Side-chain swaps in a minibinder against acetoin utilization protein AcuB

The target was the bacterial acetoin utilization protein AcuB, or possibly one domain of it. Its site was formed mostly by helices, which presented hydrophobic side chains among acidic and polar ones, together with adjoining loops.

Target sequence: MYVKNQMTTDVVTVFKDASIDLAFQLMIEKGCKQLPVIDDGQLVGCVTEQLLSEVSPSKATTLSMYELNYLLSKTKVKDIMIKDMPTGTPDMLMEDAAQLLINSGVDSLPITEGKKLVGIITRTDILKSYLELTGVGEMGTRVSIKAKDETGILADITGIIKKFNINIAHVANYDHIGSDDAGEIIIRLASTETDELIKALEASGYEILSVRQNLNE

Starting minibinder, 67 residues: MSREERIFRAVGMYIKSGIKPSYYGMMYYYLNRFGVSDEEIEKLREKIDNMTEEEKKEYVKEYKKRR

This is the structural model for those sequences.
Amino acid sequence: MYVKNQMTTDVVTVFKDASIDLAFQLMIEKGCKQLPVIDDGQLVGCVTEQLLSEVSPSKATTLSMYELNYLLSKTKVKDIMIKDMPTGTPDMLMEDAAQLLINSGVDSLPITEGKKLVGIITRTDILKSYLELTGVGEMGTRVSIKAKDETGILADITGIIKKFNINIAHVANYDHIGSDDAGEIIIRLASTETDELIKALEASGYEILSVRQNLNE
Amino acid sequence: MSREERIFRAVGMYIKSGIKPSYYGMMYYYLNRFGVSDEEIEKLREKIDNMTEEEKKEYVKEYKKRR
């Protein structure tokens, strides 16, 4: 799963010479938490919602509307922007982008080819990719099977499933490290007619932890 | 953008921030620029200050949904 296939390409940006009042307006109206800063088609920085909140005058300072407009109109994005933000590339894996977001503590990751901005990956994009990878909401049957620490357990389970001619749409392995619970293997089957398969799995000695069907198209 | 939508988005941002004074400043400046009076903005703040935690949570849920 590559960043280029999951990234937002229609990115809301601001020029480095724009006043910060345009950045405020874009943050509120577009609902974005970060604005990449562009100069001559190249990424040169970013501004965040938190950064903009910190430079705005508090009502407690009691500046007039005209004073606020003047101050904000005279301050340029380039004067407050973050210059050393992390970036990613289109050929990066989504898992590496997610790790970079976690390690950096940022809310989104500008995606560049050289210095050219080509997209952005948000925390929401990471979450959507997780849902796509696991097949949440797809028609079929979700089966959770208690995992033993044995070589070939997945091959044995999928071999049984194959005998029923049911397509396996998604597979995930979840290991409960540091817990008394064994891990689990989660399989999403492209069928709701799975009763005989479930019985066959149980008859082969597998403990079924849950079965959940989605009948909706 | 309608006046009501501008208020909704600005208030949503402010509540989502945890009602921080600096975010009140952002809301105030934005709404004032688009013709919402000082008096009306102060009434909005009072309404927000009187909201329950459940009401705030529901407002933010709707704000995120309409984004």

In the starting design, binder helix 2 supplied much of the interface. Its M26 lay against target F24, L52 and S53, and its Y29 against target D21, F24, M65, N69 and L72. Binder Y30 formed a hydrogen bond with target E29, and binder R33 a salt bridge with target D21. From helix 1, R6 and R9 engaged target E29, while M13 rested on target I28.

Each step applied one or more swaps to the binder that was then the running best. All structures and binding changes described here were predictions of a computational model, not experimental observations.

1. The swaps A10->I, M26->L and N32->R together reduced predicted binding. In the starting design, A10 on helix 1 had only grazed target I28, and N32 on helix 2 had only grazed target M65, whereas M26 was seated against target F24, L52 and S53. The variant could not be placed reliably on the target, so its contacts were unknown. Larger side chains at positions 10 and 32 may have crowded the interface, but the loss could not be assigned to any one swap. The starting design remained the running best.

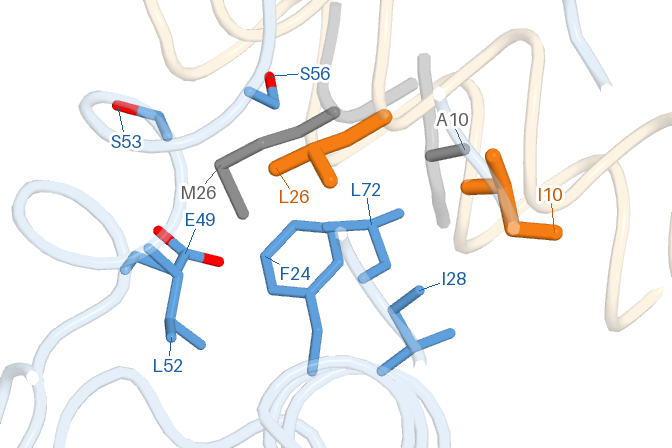
Binder swaps M26->L and A10->I are shown with old side chains in gray, new ones in orange and target residues, including F24, I28, L52 and S53, in blue. These views use one predicted model apiece and draw its polar contacts as dashes; the discussion ignores those that don't recur across predictions.

2. Y30->S, on helix 2, was predicted to impair binding. The tyrosine had lain across target Q25, I28 and E29 and formed a hydrogen bond with E29. No dependable arrangement of the complex emerged for the variant. Serine retains a hydroxyl but lacks the reach and broad surface of the ring, so it probably could replace neither the packing nor the bond. Y30 was kept.

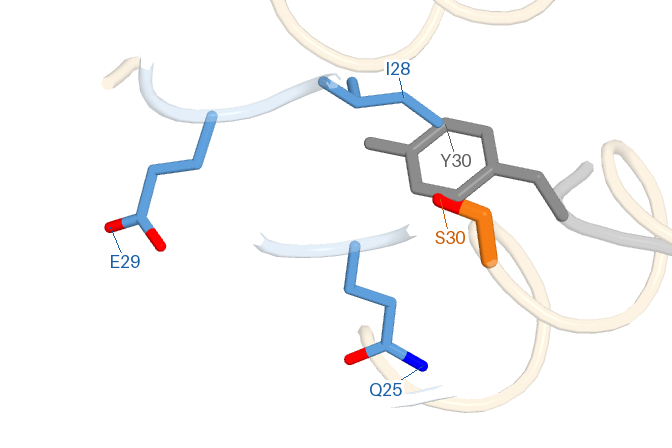
Binder swap Y30->S is shown with target Q25, I28 and E29.

3. Y29->N, also on helix 2, gave a large predicted gain. The tyrosine had spread over target D21, F24, M65, N69 and L72. The smaller asparagine touched D21 and N69 and formed a hydrogen bond with D21, a natural pairing of an amide donor with a carboxylate. The binder also shifted on the target. Its R9 now lay against target I28 and bonded to that residue's backbone, and its M13 reached target F24. Binder K16 moved away from the like charge of target K33, while binder S22 lost its packing with target S53 and binder Y23 its hydrogen bond to target E49. The bulky ring may have held the helices in a less favorable position, so the benefit plausibly came from the reseating as well as the new bond. This variant became the running best.

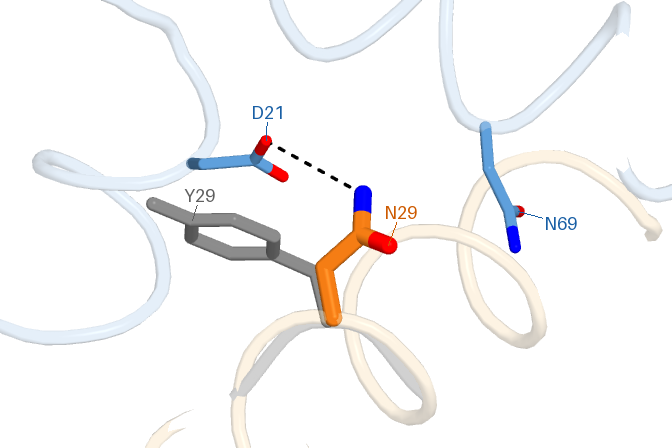
Binder swap Y29->N is shown with target D21 and N69, the old binder superimposed on the new pose.

4. With M26->L alone, predicted affinity was higher. In the shifted complex, this helix 2 methionine had contacted target I20, F24 and L52. Leucine kept I20 and F24, gave up L52 and added D21 and L72. Its compact, branched side chain may have fitted this largely hydrophobic patch better, with less flexibility to lose on binding. The same swap had been part of the predicted loss in step 1, which suggested that either its companions or the earlier setting with Y29 had mattered there. L26 was carried forward with N29.

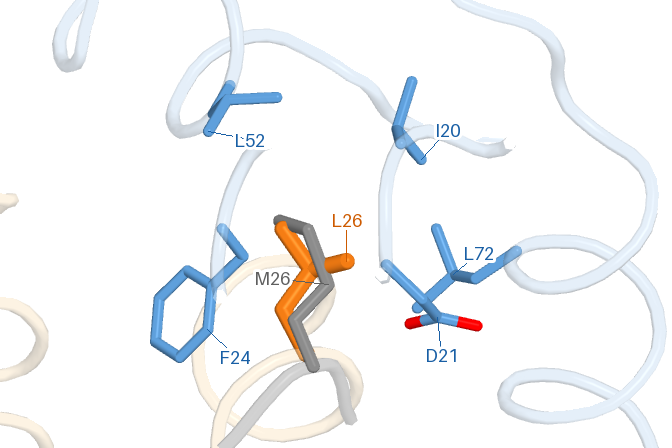
Binder swap M26->L is shown among target I20, D21, F24, L52 and L72.

5. R67->T, at the binder's C-terminus, left predicted binding essentially unchanged. The arginine had rested against target K33 and formed a salt bridge with target E49. Threonine made no lasting contact, and a hydrogen bond between binder N29 and target N69 also disappeared. A salt bridge from a mobile chain end may be worth little once the costs of ordering and desolvating it are paid. The running best retained R67.

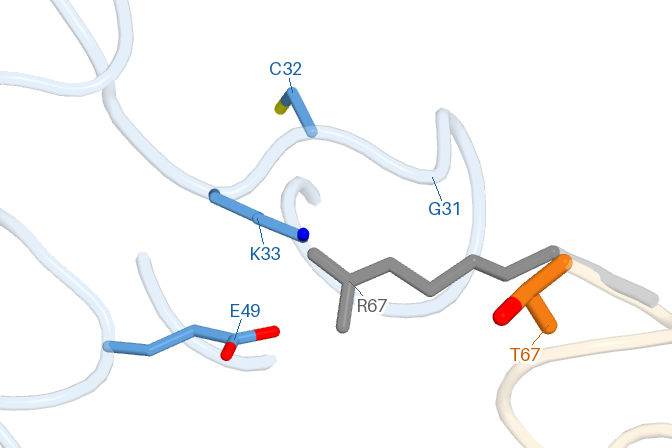
Binder swap R67->T is shown with target G31, C32, K33 and E49.

6. G25->A, within helix 2, produced neither a predicted gain nor a loss. Glycine had lain at the margin of target M65, N69 and L72, and the added methyl group met target L68. Hydrogen bonds also appeared from binder K20 to the backbone of target S53 and from binder Y63 to target E49. Although alanine generally suits a helix better than glycine, neither that preference nor the extra contacts translated into an advantage. The swap was not kept.

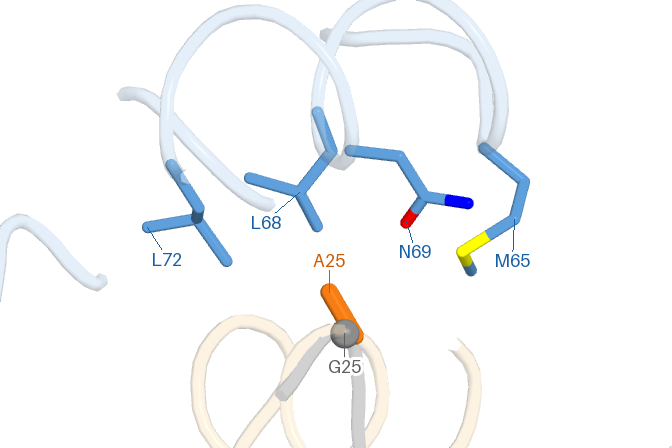
Binder swap G25->A is shown near target M65, L68, N69 and L72.

7. After Y28->M, predicted affinity stayed about the same. This helix 2 tyrosine had only brushed target N69, whereas methionine settled against target M65. Contact between methionines is chemically reasonable, but here it may have been too peripheral to matter. Y28 stayed in the running best.

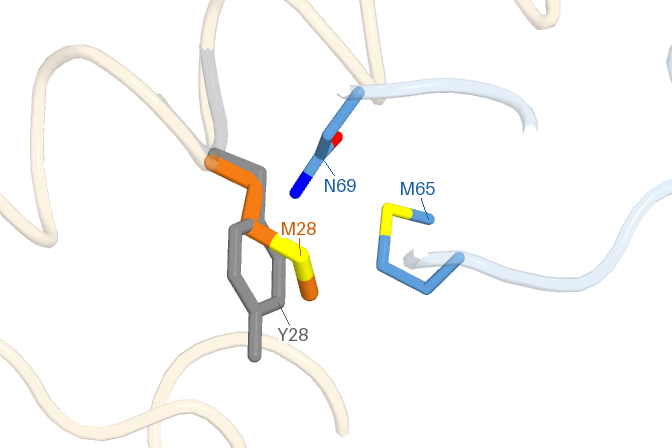
Binder swap Y28->M is shown with target M65 and N69.

8. The A10->S variant performed on a par with the running best in silico. On helix 1, alanine had made glancing contact with target I28, and serine lay against target F24. The position appeared to accept either small side chain, with no hydrogen bond to the target to reward the hydroxyl. A10 was retained.

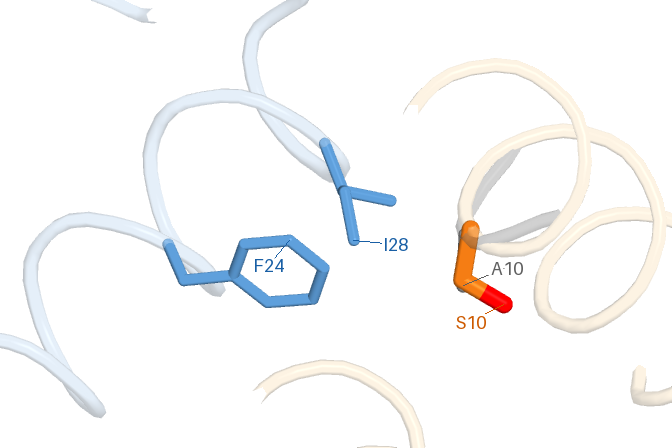
Binder swap A10->S is shown beside target F24 and I28.

9. Y28->P caused a large predicted loss. The tyrosine had scarcely reached target N69, and its replacement by methionine had been tolerated, so removal of the ring was an unlikely cause. The variant had no reliable placement on the target. Proline lacks the backbone amide hydrogen that a helix needs, and it probably distorted helix 2 amid binder L26, N29 and Y30. The swap was discarded.

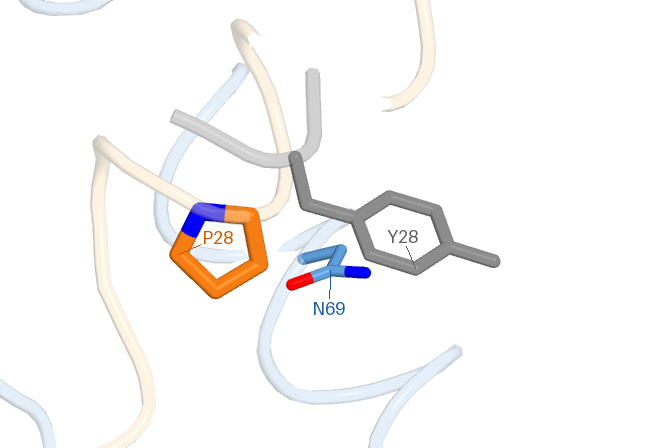
Binder swap Y28->P is shown with target N69.

10. Predicted binding was reduced by R6->H, on helix 1. Arginine had formed a salt bridge with target E29, which the shorter, mostly uncharged histidine hardly reached. Target E29 also lost its contact with binder M1 and its hydrogen bond with binder Y30. The long, positive side chain thus appeared both to complement this glutamate and to support the interactions around it. R6 was kept.

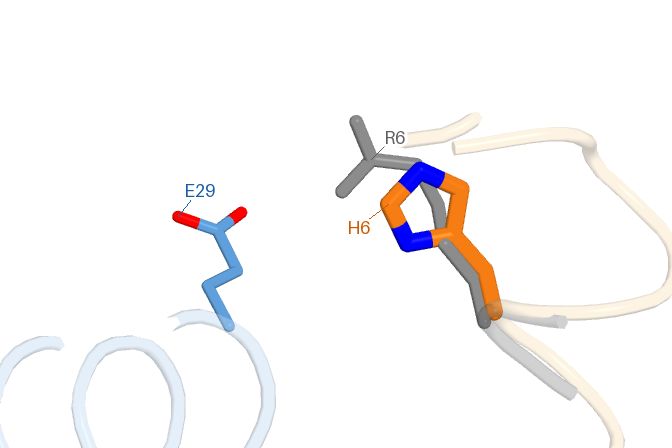
Binder swap R6->H is shown with target E29.

11. The variant combining R9->K, Y30->F and R67->Y underperformed the running best in silico by a wide margin. On helix 1, lysine preserved both the packing and the backbone hydrogen bond that R9 had made with target I28. On helix 2, phenylalanine still covered target F24, Q25 and I28 but, lacking the hydroxyl, neither bonded to nor lay against E29. At the terminus, tyrosine lost the salt bridge to target E49 and only skimmed K33. Because that bridge had been dispensable in step 5, the missing Y30 hydroxyl was a plausible contributor, although none of these swaps was tested alone. None was carried forward.

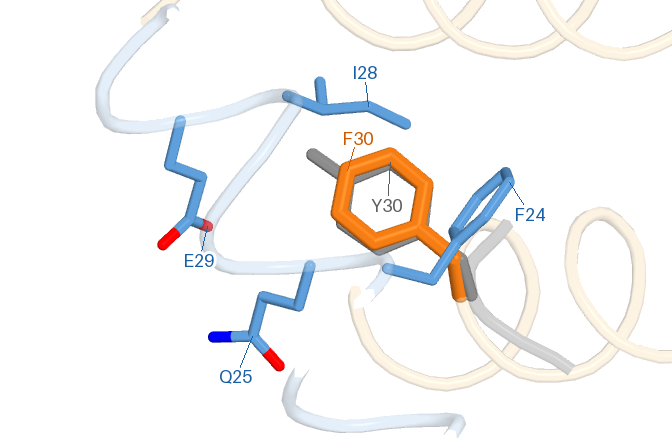
Binder swap Y30->F is shown with target F24, Q25, I28 and E29.

12. F34->L made no appreciable difference to predicted binding. The phenylalanine, late in helix 2, had leaned on target Q25, while leucine found no persistent partner. Contact between the ring and this polar side chain apparently contributed little. The running best kept F34.

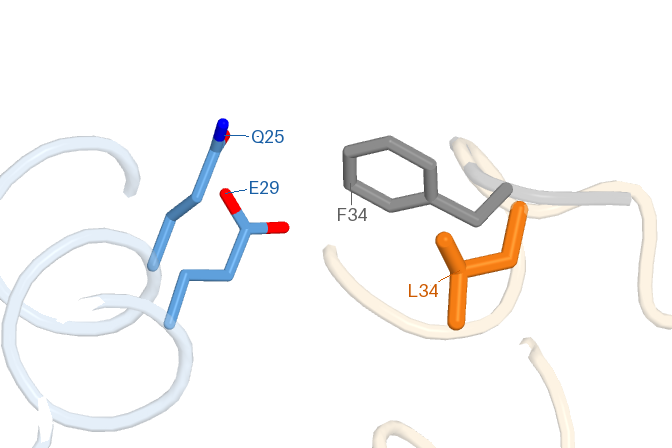
Binder swap F34->L is shown near target Q25 and E29.

13. With Y24->I, on helix 2, predicted affinity was lower. Both side chains lay against target M65, so the contacts did not explain the result. An aromatic ring may have suited the methionine better, or the beta-branched isoleucine may have been less comfortable in the helix. Y24 was retained.

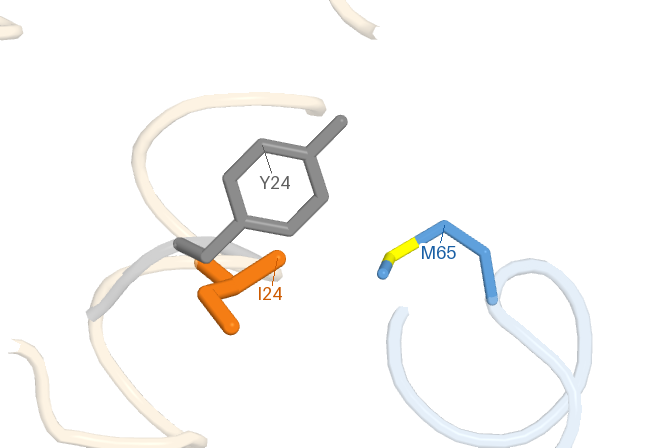
Binder swap Y24->I is shown with target M65.

14. S17->L, S22->I and Y23->M were together predicted to improve binding. On helix 1, S17 had only approached target S53, whereas leucine lay against both E49 and S53. On helix 2, S22 had formed a hydrogen bond with the backbone of target V55, which isoleucine exchanged for packing against S53, V55 and L72. Methionine kept the contacts of Y23 with target F24, L52 and S53 but not its bond to the E49 backbone. Elsewhere, binder M13 lost contact with target M27. Broader nonpolar coverage seemed to outweigh the lost hydrogen bonds, perhaps because water could satisfy those backbone groups, but the share of each swap was unresolved. The variant became the running best.

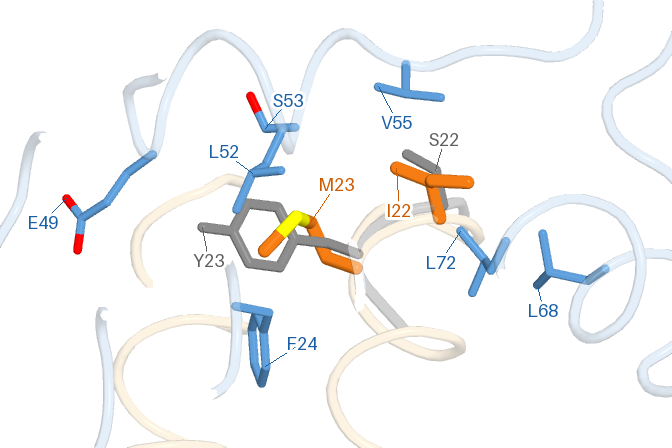
Binder swaps S22->I and Y23->M are shown with target residues including F24, E49, L52, S53, V55 and L72.

15. Predicted binding was effectively unchanged by F34->V. In the running best, the helix 2 ring had touched target Q25 and E29, while the shorter valine only just reached E29. As with leucine in step 12, a smaller side chain shed contacts at no evident cost, suggesting a tolerant edge position. The swap was not adopted.

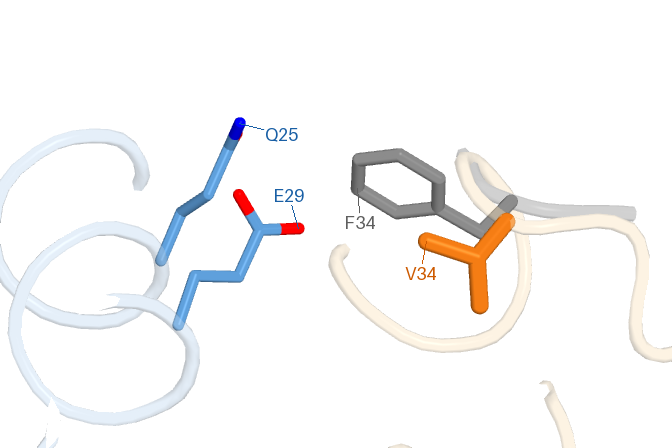
Binder swap F34->V is shown with target Q25 and E29.

16. The combination of R9->E, L26->P and N29->R gave a far lower predicted affinity. R9 on helix 1 had bonded to the backbone of target I28. On helix 2, L26 had nestled among target I20, D21, F24 and L72, and N29 had bonded to D21. The variant yielded no trustworthy complex, leaving only chemical inference. Glutamate cannot ordinarily donate a hydrogen bond and would bring negative charge near target E29, proline could disrupt the helix, and arginine would restore bulk where asparagine had outperformed tyrosine in silico. These effects could not be separated, and all three swaps were discarded.

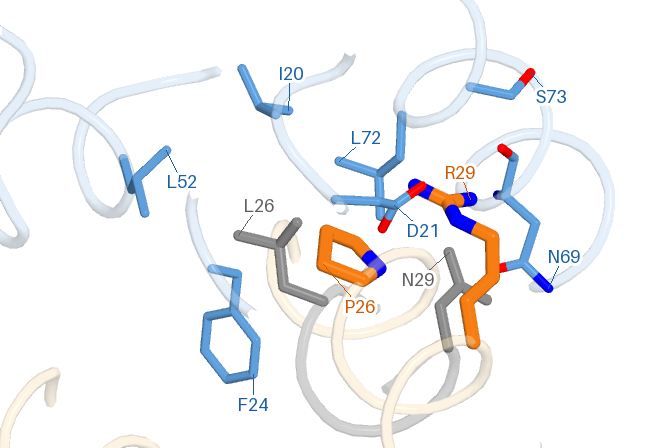
Binder swaps L26->P and N29->R are shown with target residues including I20, D21, F24, N69 and L72, the variant superimposed on the earlier design's pose.

The best design overall was that of step 14, carrying S17->L, S22->I, Y23->M, M26->L and Y29->N. It far outperformed the starting design in silico, and its interface was modelled with confidence.

Final sequence: MSREERIFRAVGMYIKLGIKPIMYGLMYNYLNRFGVSDEEIEKLREKIDNMTEEEKKEYVKEYKKRR

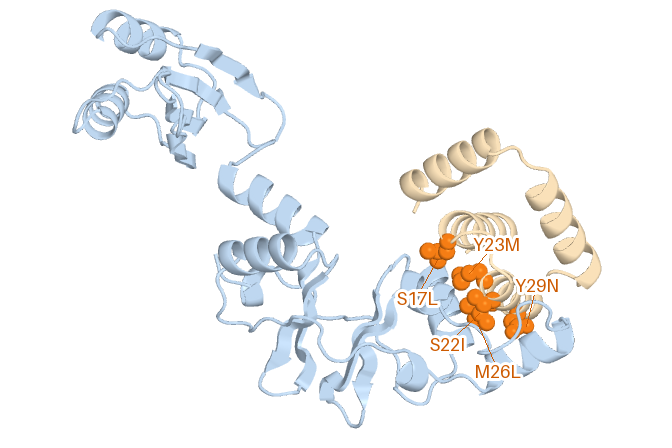
The whole final complex is shown with the target in pale blue, the binder in pale orange and the side chains that differ from the start as orange spheres.

Taken together, the predictions favored a binder with a nonpolar center and well-placed partners for the target's acidic residues. At the center, leucine at binder position 26 covered target I20, F24 and L72, with binder M13 also meeting F24. Binder L17, I22 and M23 were favored as a group over the surface around target L52, S53 and V55. Opposite target D21, position 29 did much better with a small hydrogen-bonding amide than with a bulky ring. Target E29 was best served by a long cation at position 6 and a tyrosine at position 30, and position 24 preferred tyrosine to isoleucine beside target M65. Binder positions 10, 25, 28, 34 and 67 tolerated certain swaps without a predicted gain. The predictions argued against proline within helix 2 and against shortening the side chains that reached target E29 or removing their polar groups.